The target is VapC, a bacterial ribonuclease, and the binder is a nanobody of 120 residues. The site is a largely helical surface where hydrophobic side chains lie among glutamates and other polar groups. All structures and binding effects described here are predicted by computation, and none has been measured.

Target sequence: MNKRILVDTSIWVEYFNRPESEYAQRLAEFLEMEAVCVTGIILAELLQGAKTDAEFELLRKNLKVLPLLKESEKTWEKVGKLSFELQRKGTVIPLTDCLIAVLAQENNCQVFTLHNHFTHVPQLEII

Starting nanobody: QVQLQESGGGLVQAGGSLRLSCAASGSFYSRLSMGWYRQAPGKEREQVAGIRRNGRTNYADSVKGRFTISRDNDTVYLQMNSLKPEDTAVYYCAAGLFYLAARSPAGLYWGQGTQVTVSS

Co-folded model of the target and the binder:
């Protein structure tokens, strides 16, 4: 079974703005492999960036075909715990990135991102 | 909404050529991923050729060397040479933001289709 890839907003922005970039080309390959998933927070961040109703609908229609990783009540407890433990070690990561990390752990996903701070999360496969 | 306008289908003898055109309107990302799919009677719709936003192309094995996809902004062309009776099908233009492989019609916009008939 192929591992799924959770792609954060930083990579999606590259895909739309710099389609010739190495990051955009890698995302395109993962999309063709049908390996890409999204979270609710990533979906919201991408949709919030639309400038017109037409852009919003185009983005919504295309993102809707990707598997959505869902949080549970336990997900939120893990997010709080992760943020708390990282902070005690001197690392402050946005709560939304902690959510992305926890959802990737819960679903055994690789994370494709431009953000270095994910490297501080234990047992997370970053690509 | 993205709308697709197809043209160029018809009847042609085996060994002949046709050129299909498809224009997308209403695009707001300057370029869409676009492609051509076909469906013969009693068969599933299959991707024939695709062109990504970055210009990279792909082809079904059955048409490699005979068909060429190209684009000019949001208009895509399919040059079909050395046509065979097996190429007879309804050809559909498709467009989307990601240009996922043709396994999910929900993420793509589709044209109405144009008939291509290749006679012996």
């Amino acid at each position: 079974m192929n591992k799924r890839i959770l792609v954060d907003t930083s990579i999606w922005v590259e895909y739309f703005n710099r389609p010739e970039s190495e990051y955009a080309q890698r995302l395109a390959e993962f999309l063709e492999m049908e390996a890409v998933c999204v979270t609710g927070i990533i979906l919201a961040e991408l949709l919030q960036g639309a400038k017109t109703d037409a852009e919003f609908e185009l983005l919504r229609k295309n993102l809707k075909v990707l598997p959505l990783l869902k949080e549970s009540e336990k997900t939120w407890e893990k997010v709080g715990k992760l943020s708390f433990e990282l902070q005690r070690k001197g690392t402050v990561i946005p709560l939304t990135d902690c959510l992305i990390a926890v959802l990737a752990q819960e679903n055994n996903c690789q994370v494709f991102t431009l953000h270095n701070h994910f490297t501080h999360v234990p047992q997370l496969e970053i690509i | 909404q993205v709308q697709l306008q197809e043209s160029g289908g018809g009847l042609v003898q085996a060994g002949g050529s046709l050129r299909l055109s498809c224009a997308a309107s209403g695009s707001f990302y300057s370029r869409l991923s676009m492609g051509w799919y076909r469906q013969a009677p009693g068969k599933e719709r299959e991707q024939v050729a695709g062109i990504r936003r970055n210009g990279r192309t792909n082809y079904a094995d059955s048409v490699k060397g005979r068909f060429t996809i190209s684009r000019d902004n949001d208009t895509v062309y399919l040059q079909m040479n050395s046509l065979k009776p097996e190429d007879t099908a309804v050809y559909y233009c498709a467009a989307g933001l990601f240009y996922l492989a043709a396994r999910s019609p929900a993420g793509l916009y589709w044209g109405q289709g144009t008939q291509v008939t290749v006679s012996s």

Residues are numbered sequentially along each chain, without an antibody numbering scheme. At the start, the binder's CDR3 loop lies across target Trp12, Tyr15, Leu31 and Asn62. CDR1 reaches target Ala54, Glu55 and Leu58, while CDR2 meets the stretch from Phe16 to Glu32. Each variant edits the best binder so far, called the parent sequence, and is compared with it.

## Variant 1: Asn54→Thr

Asn54, in CDR2, rests against target Pro19 and Glu20. Predicted affinity following Asn54→Thr turns out essentially unchanged, and the parent sequence stays.

Threonine keeps Pro19 and exchanges Glu20 for target Gln25, while binder Phe28 loses contact with target Glu55. Either small polar side chain seems to suit this position.

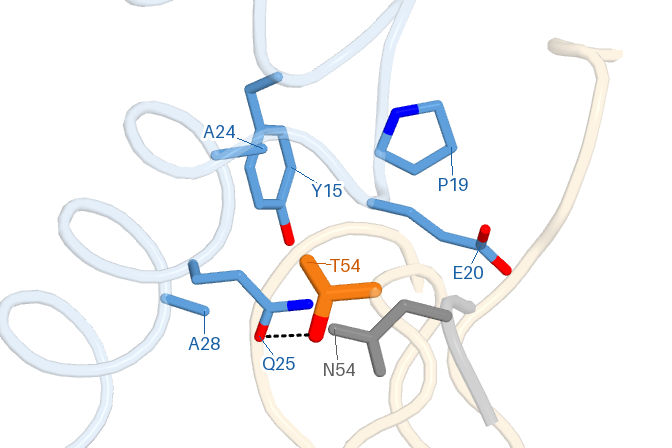
Asn54→Thr near target Pro19, Glu20 and Gln25, with the old side chain in gray, the new one in orange and target residues in blue. These views use one predicted model apiece and draw its polar contacts as dashes; a bond that most other predictions lack is treated as absent in the text.

## Variant 2: Tyr29→Arg/Arg103→Tyr

Tyr29 in CDR1 packs against target Glu55 and Leu58, and Arg103 in CDR3 forms a salt bridge with target Glu34. The variant Tyr29→Arg/Arg103→Tyr is predicted to be a weaker binder and is dropped.

No reliable bound arrangement emerges. Losing an aromatic ring at one position or a positive charge at the other could each be responsible.

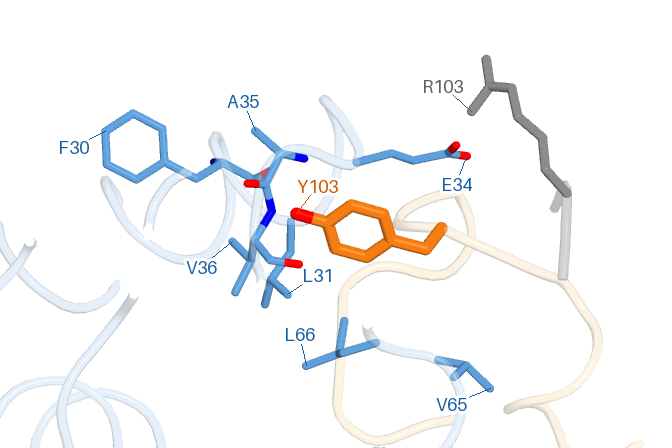
Arg103→Tyr, superimposed on the parent's pose, near target Leu31, Glu34 and Val65.

## Variant 3: Phe98→Tyr/Tyr99→Phe

In CDR3, Phe98 sits among target Trp12, Tyr15, Leu31, Asn62 and Leu63, its backbone hydrogen-bonded to Tyr15. Tyr99 has no persistent contact. Modelling Phe98→Tyr/Tyr99→Phe suggests better binding, and this becomes the parent sequence.

Tyr98 packs against target Trp12, Leu31, Asn62 and Leu66 and hydrogen-bonds to the backbone of Asn62. Phe99 only grazes target Leu31 and Glu32, while binder Ala101 gains packing and a backbone hydrogen bond with target Glu34. A hydroxyl that anchors the ring is an attractive explanation, although neither edit is tested alone.

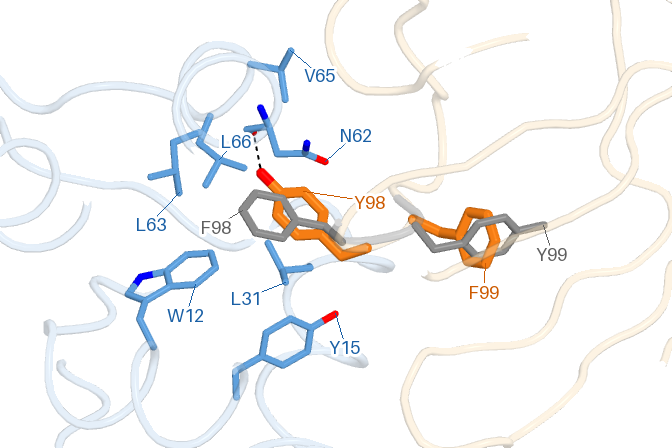
Phe98→Tyr/Tyr99→Phe with target Trp12, Leu31, Asn62 and Leu66.

## Variant 4: Phe28→Asn

Phe28 in CDR1 lies against target Ala54 and Glu55. Carrying Phe28→Asn, the nanobody is predicted to bind better than the parent sequence, and the edit is kept.

Asparagine still touches Glu55 and adds a hydrogen bond to target Thr52. This polar end of the site probably suits an amide better than a large nonpolar ring.

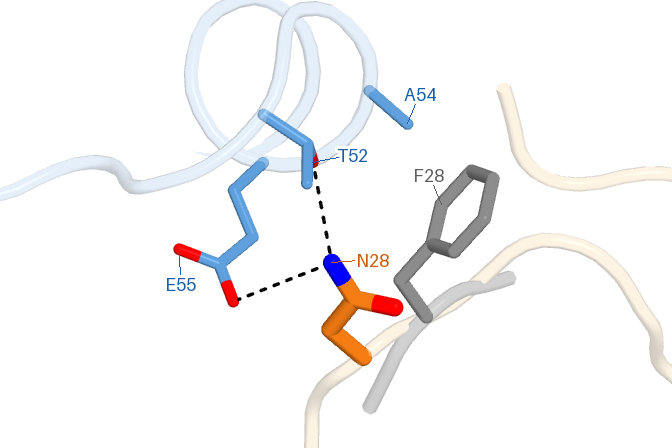
Phe28→Asn beside target Thr52, Ala54 and Glu55.

## Variant 5: Leu97→Phe

Leu97 in CDR3 nestles among target Phe16, Leu58, Leu59 and Asn62, and its backbone hydrogen-bonds to Tyr15 and Asn62. If the binder takes on Leu97→Phe, its engagement is expected to be severely impaired, so leucine stays.

The complex can no longer be modelled with confidence. Both residues are hydrophobic, which points to shape: a rigid ring may not fit without displacing the bonded backbone.

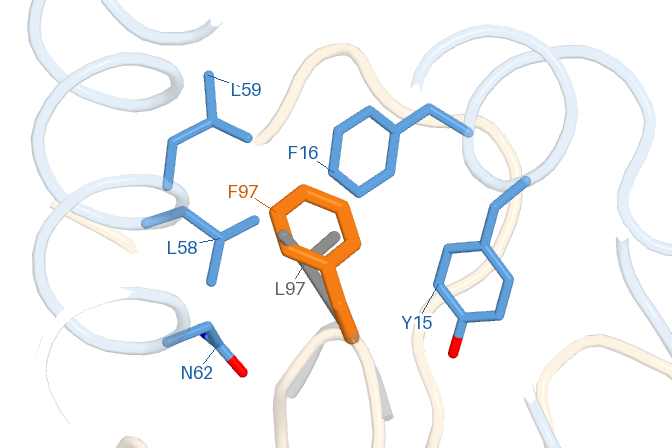
Leu97→Phe among target Tyr15, Phe16, Leu58, Leu59 and Asn62.

## Variant 6: Tyr29→Phe/Ala101→Gly

Tyr29 now contacts target Phe16, Glu55 and Leu58. Ala101 in CDR3 touches target Glu34 and bonds to it through the backbone. Against the parent sequence, the computed outcome of Tyr29→Phe/Ala101→Gly is positive for binding, and both edits carry forward.

Phe29 keeps the tyrosine's partners and adds target Leu59, while Gly101 makes a backbone-to-backbone hydrogen bond with target Glu32. Removing the hydroxyl may let the ring settle among the leucines, and glycine may let the loop approach more closely. Their separate contributions are unknown.

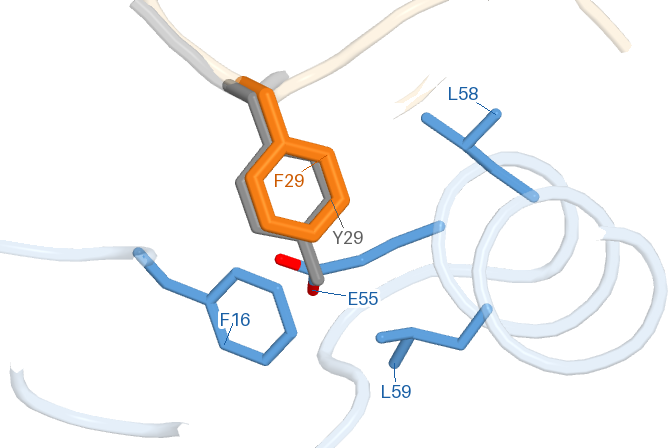
Tyr29→Phe with target Phe16, Glu55, Leu58 and Leu59.

## Variant 7: Gly107→Ala

Gly107 in CDR3 brushes target Lys61, Asn62 and Val65. Predicted affinity following Gly107→Ala is much lower, and the edit is discarded.

Alanine retains only a faint contact with Asn62. So large a penalty for a methyl group suggests that the loop has no spare room here, or needs a backbone conformation that favors glycine.

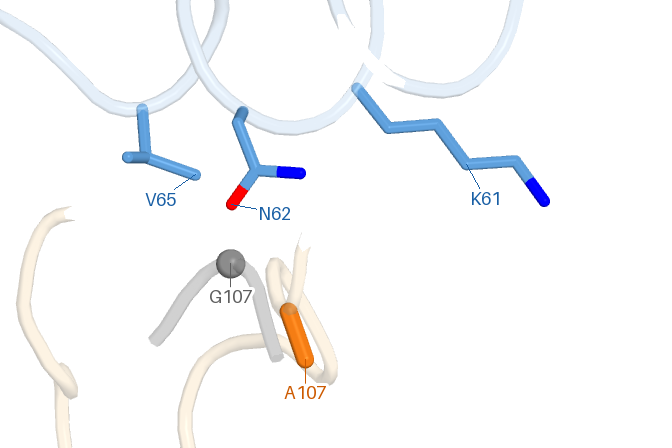
Gly107→Ala near target Lys61, Asn62 and Val65.

## Variant 8: Gly96→Ser/Gly101→Trp

In CDR3, Gly96 lightly touches target Asn62, and Gly101 bonds to the backbone of target Glu32. The variant Gly96→Ser/Gly101→Trp is modelled as a far weaker binder, leaving the parent sequence in place.

Its position on the target is uncertain. Both edits add bulk and restrict the backbone, and either could distort the loop.

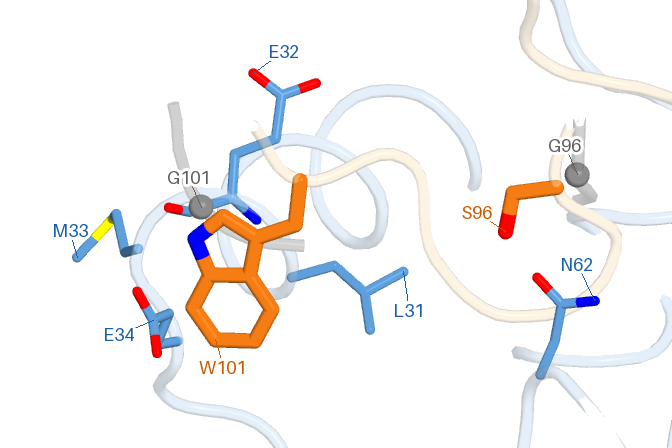
Gly96→Ser/Gly101→Trp, superimposed on the parent's pose, near target Leu31, Glu32, Glu34 and Asn62.

## Variant 9: Arg52→Lys/Leu97→Ile

Arg52 in CDR2 forms a salt bridge with target Glu32, and Leu97 fills the hollow by target Phe16, Leu58 and Leu59. Modelling Arg52→Lys/Leu97→Ile suggests much poorer binding, and neither edit is kept.

Conservative as the edits look, no dependable pose results. Lysine keeps the charge but has less reach, and isoleucine branches closer to the backbone. A strict shape requirement at position 97 would agree with variant 5, but lysine cannot be excluded as the cause.

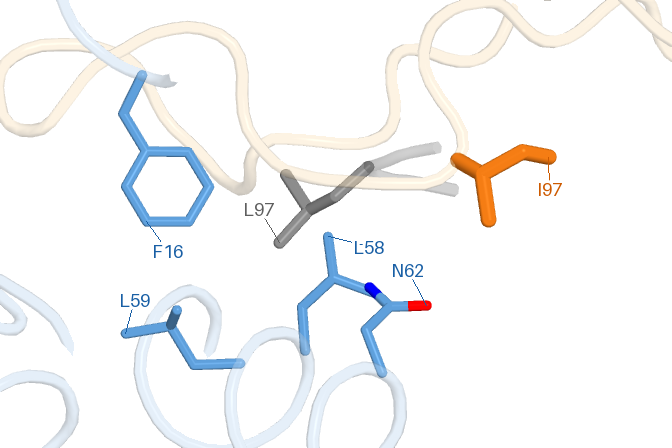
Leu97→Ile with target Phe16, Leu58, Leu59 and Asn62.

## Variant 10: Gly96→Asp/Leu100→Asp

Gly96 lies close to target Asn62, while Leu100, also in CDR3, packs against target Leu31. Carrying Gly96→Asp/Leu100→Asp, the nanobody is predicted to bind far worse, so the parent sequence stands.

The model finds no convincing placement. Aspartate at 100 would replace a hydrophobic contact with a negative charge near target Glu32, and at 96 it may crowd the loop. Both failed edits of Gly96 have companions, so its role remains unresolved.

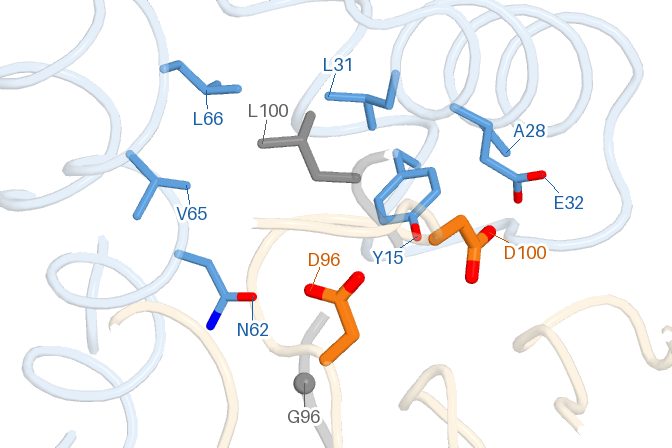
Gly96→Asp/Leu100→Asp, superimposed on the parent's pose, near target Leu31, Glu32 and Asn62.

## Variant 11: Phe99→His

Phe99 makes only glancing contact with target Leu31 and Glu32. With Phe99→His, engagement is expected to be greatly impaired, and phenylalanine is retained.

Histidine packs against Glu32, but binder Asn54 loses target Glu20 and binder Tyr98 loses target Trp12. The larger, less polar ring may help hold CDR3 in shape, an indirect role that its own contacts would not reveal.

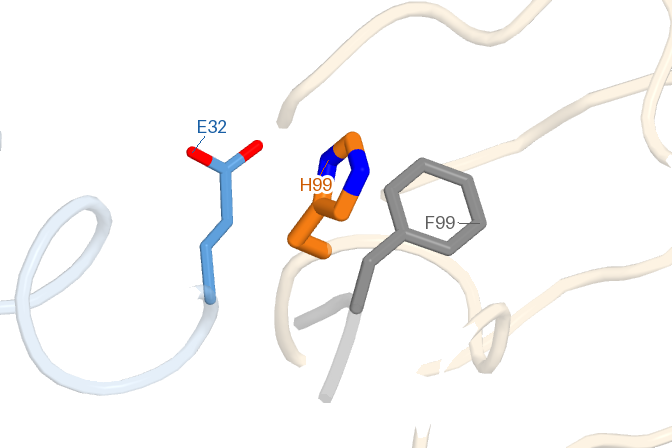
Phe99→His beside target Glu32.

## Variant 12: Phe29→Leu/Tyr98→Gln

Phe29 contacts target Phe16, Glu55, Leu58 and Leu59. Tyr98 packs against target Trp12, Leu31 and Asn62 and bonds to the Asn62 backbone. The computed outcome of Phe29→Leu/Tyr98→Gln is strongly negative for binding, and the pair is rejected.

No trustworthy complex is obtained. Each edit removes a ring from a hydrophobic patch, so lost packing at either could explain the result.

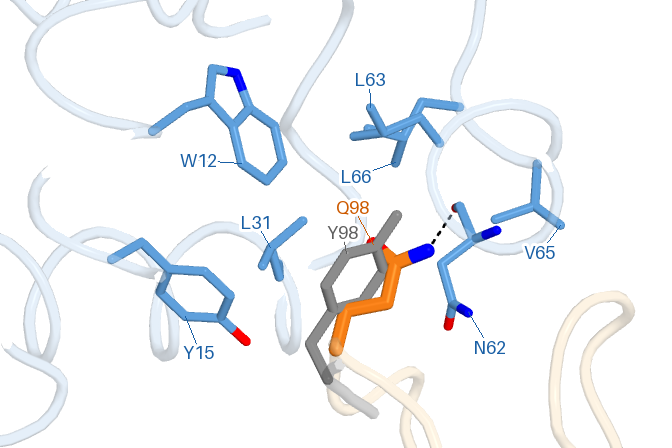
Tyr98→Gln among target Trp12, Tyr15, Leu31, Asn62 and Leu66.

## Variant 13: Leu108→Phe

Leu108 in CDR3 just reaches target Lys61. Predicted affinity following Leu108→Phe turns out higher, and the variant becomes the parent sequence.

Phenylalanine only skims target Lys61 and Asn62, but binder Gly101 gains a backbone-to-backbone hydrogen bond with target Leu31. Direct contact explains little, and the ring may instead steady the loop.

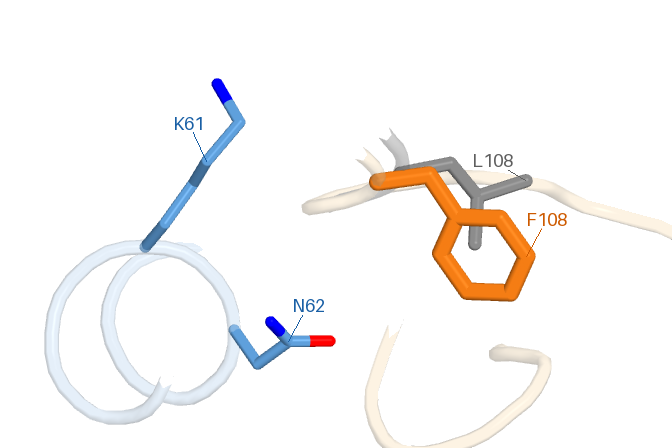
Leu108→Phe near target Lys61 and Asn62.

## Variant 14: Tyr98→Leu

Tyr98 packs against target Trp12, Leu31, Asn62 and Leu66, with its hydrogen bond to the Asn62 backbone. The variant Tyr98→Leu is predicted to be a much weaker binder, so tyrosine remains.

Leucine touches the same residues and also target Tyr15, and binder Phe99 now packs against target Glu32. However, the hydrogen bond to Asn62 disappears, as do the bond from binder Gly101 to target Leu31 and a salt bridge from binder Arg56 to target Glu32. Hydrophobic contact alone apparently cannot replace the ring and its hydroxyl.

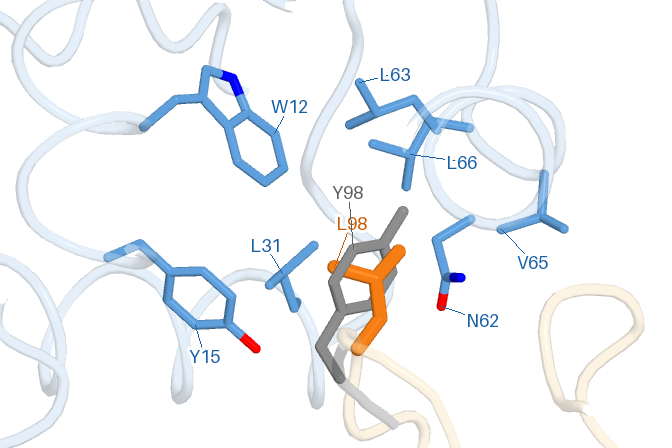
Tyr98→Leu with target Trp12, Tyr15, Leu31, Asn62 and Leu66.

## Variant 15: Leu32→Asn

Leu32 in CDR1 has only a marginal contact with target Leu58. Modelling Leu32→Asn suggests far poorer binding, and the edit is set aside.

Asparagine keeps that contact, but its neighbors lose theirs: binder Asn28 with target Thr52, binder Phe29 with target Glu55, and binder Arg31 its salt bridge with target Glu20. Leucine probably supports CDR1 from within.

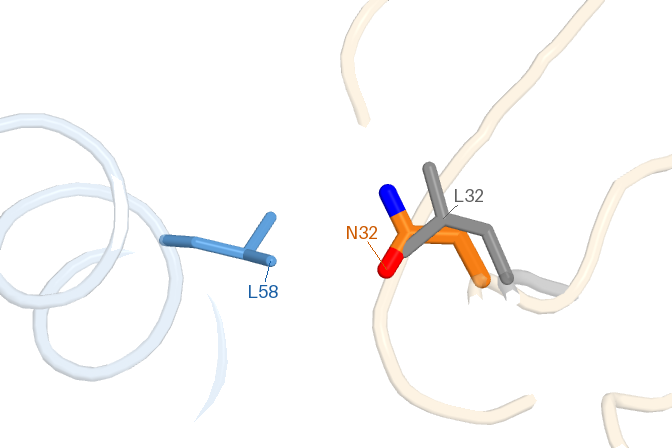
Leu32→Asn near target Leu58.

## Variant 16: Tyr109→Trp

Tyr109 in CDR3 rests on target Leu58 and Lys61. Carrying Tyr109→Trp, the nanobody is expected to bind much worse, and the parent sequence is unchanged.

Tryptophan keeps both contacts and adds target Glu57, but binder Arg53 loses a hydrogen bond to the backbone of target Tyr15. The bigger ring may shift the whole binder, so wider local contact need not mean a better fit.

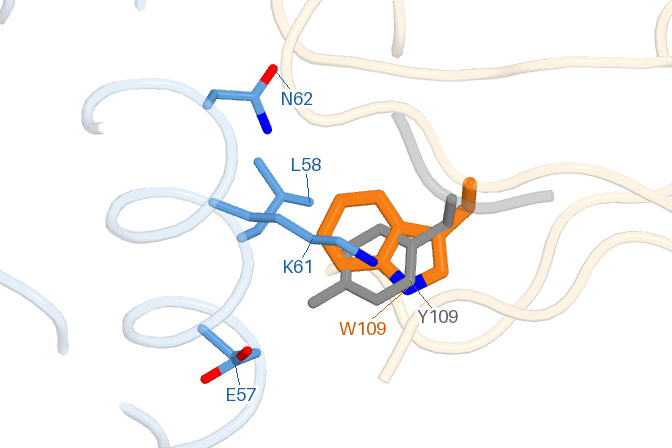
Tyr109→Trp against target Glu57, Leu58 and Lys61.

## Variant 17: Gly107→Val

In the current parent sequence, the backbone of Gly107 hydrogen-bonds to target Asn62. With Gly107→Val, engagement is predicted to be severely impaired, so glycine stays.

The binding geometry cannot be confidently assigned. Together with variant 7, this suggests that a side chain here obstructs the loop's approach or disturbs its conformation.

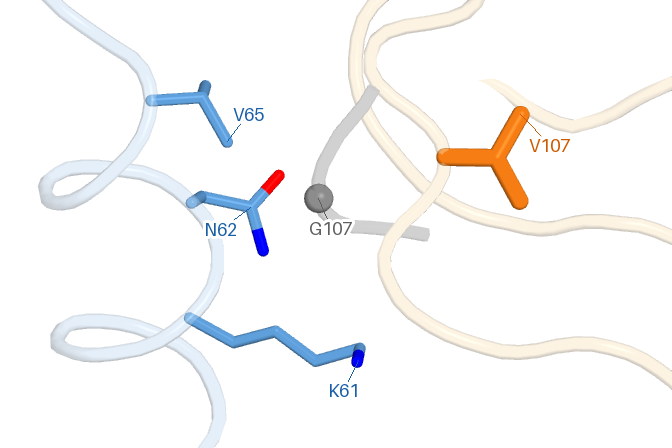
Gly107→Val, superimposed on the parent's pose, near target Lys61, Asn62 and Val65.

## What the target wants from a binder

The best design is variant 13, which carries Phe28→Asn/Tyr29→Phe/Phe98→Tyr/Tyr99→Phe/Ala101→Gly/Leu108→Phe. It is predicted to bind far better than the starting nanobody, and its interface is modelled with confidence.

Final nanobody: QVQLQESGGGLVQAGGSLRLSCAASGSNFSRLSMGWYRQAPGKEREQVAGIRRNGRTNYADSVKGRFTISRDNDTVYLQMNSLKPEDTAVYYCAAGLYFLGARSPAGFYWGQGTQVTVSS

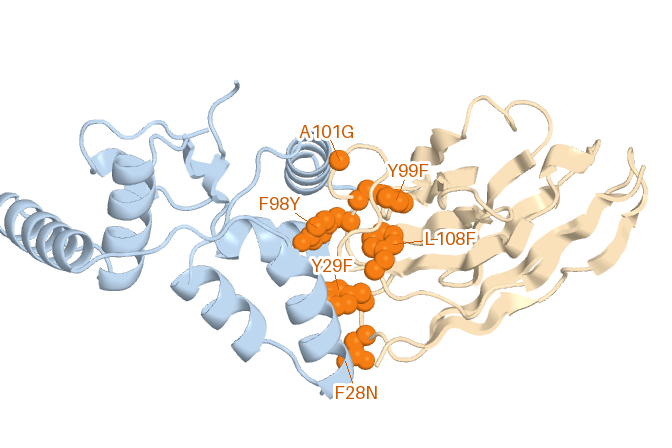
The whole final complex, with the target in pale blue, the binder in pale orange and side chains that differ from the start as orange spheres.

The predictions favor a closely fitted hydrophobic center. Binder Leu97 and Phe29 share the patch formed by target Phe16, Leu58 and Leu59. Binder Tyr98 covers target Trp12, Leu31 and Leu66 while bonding to the Asn62 backbone. Alongside, binder Leu100 meets target Leu31, and binder Tyr109 meets target Leu58 and Lys61.

Around this center, the favored contacts are polar. Binder Asn28 bonds to target Thr52, and binder Arg53 to the backbone of target Tyr15 and Phe16. Binder Arg31 pairs with target Glu20, and binder Arg52 and Arg56 with target Glu32, although these arginines are never edited alone. Binder position 54 accepts asparagine or threonine.

Loop shape appears to matter as much. The predictions favor glycine at binder position 107 and, less certainly, at 96 and 101, with hydrophobic support from binder Leu32, Phe99 and Phe108. They argue against larger rings at 97 and 109, leucine at 98, a side chain at 107, and more polar replacements at 32 and 99, even though those last two residues hardly touch the target.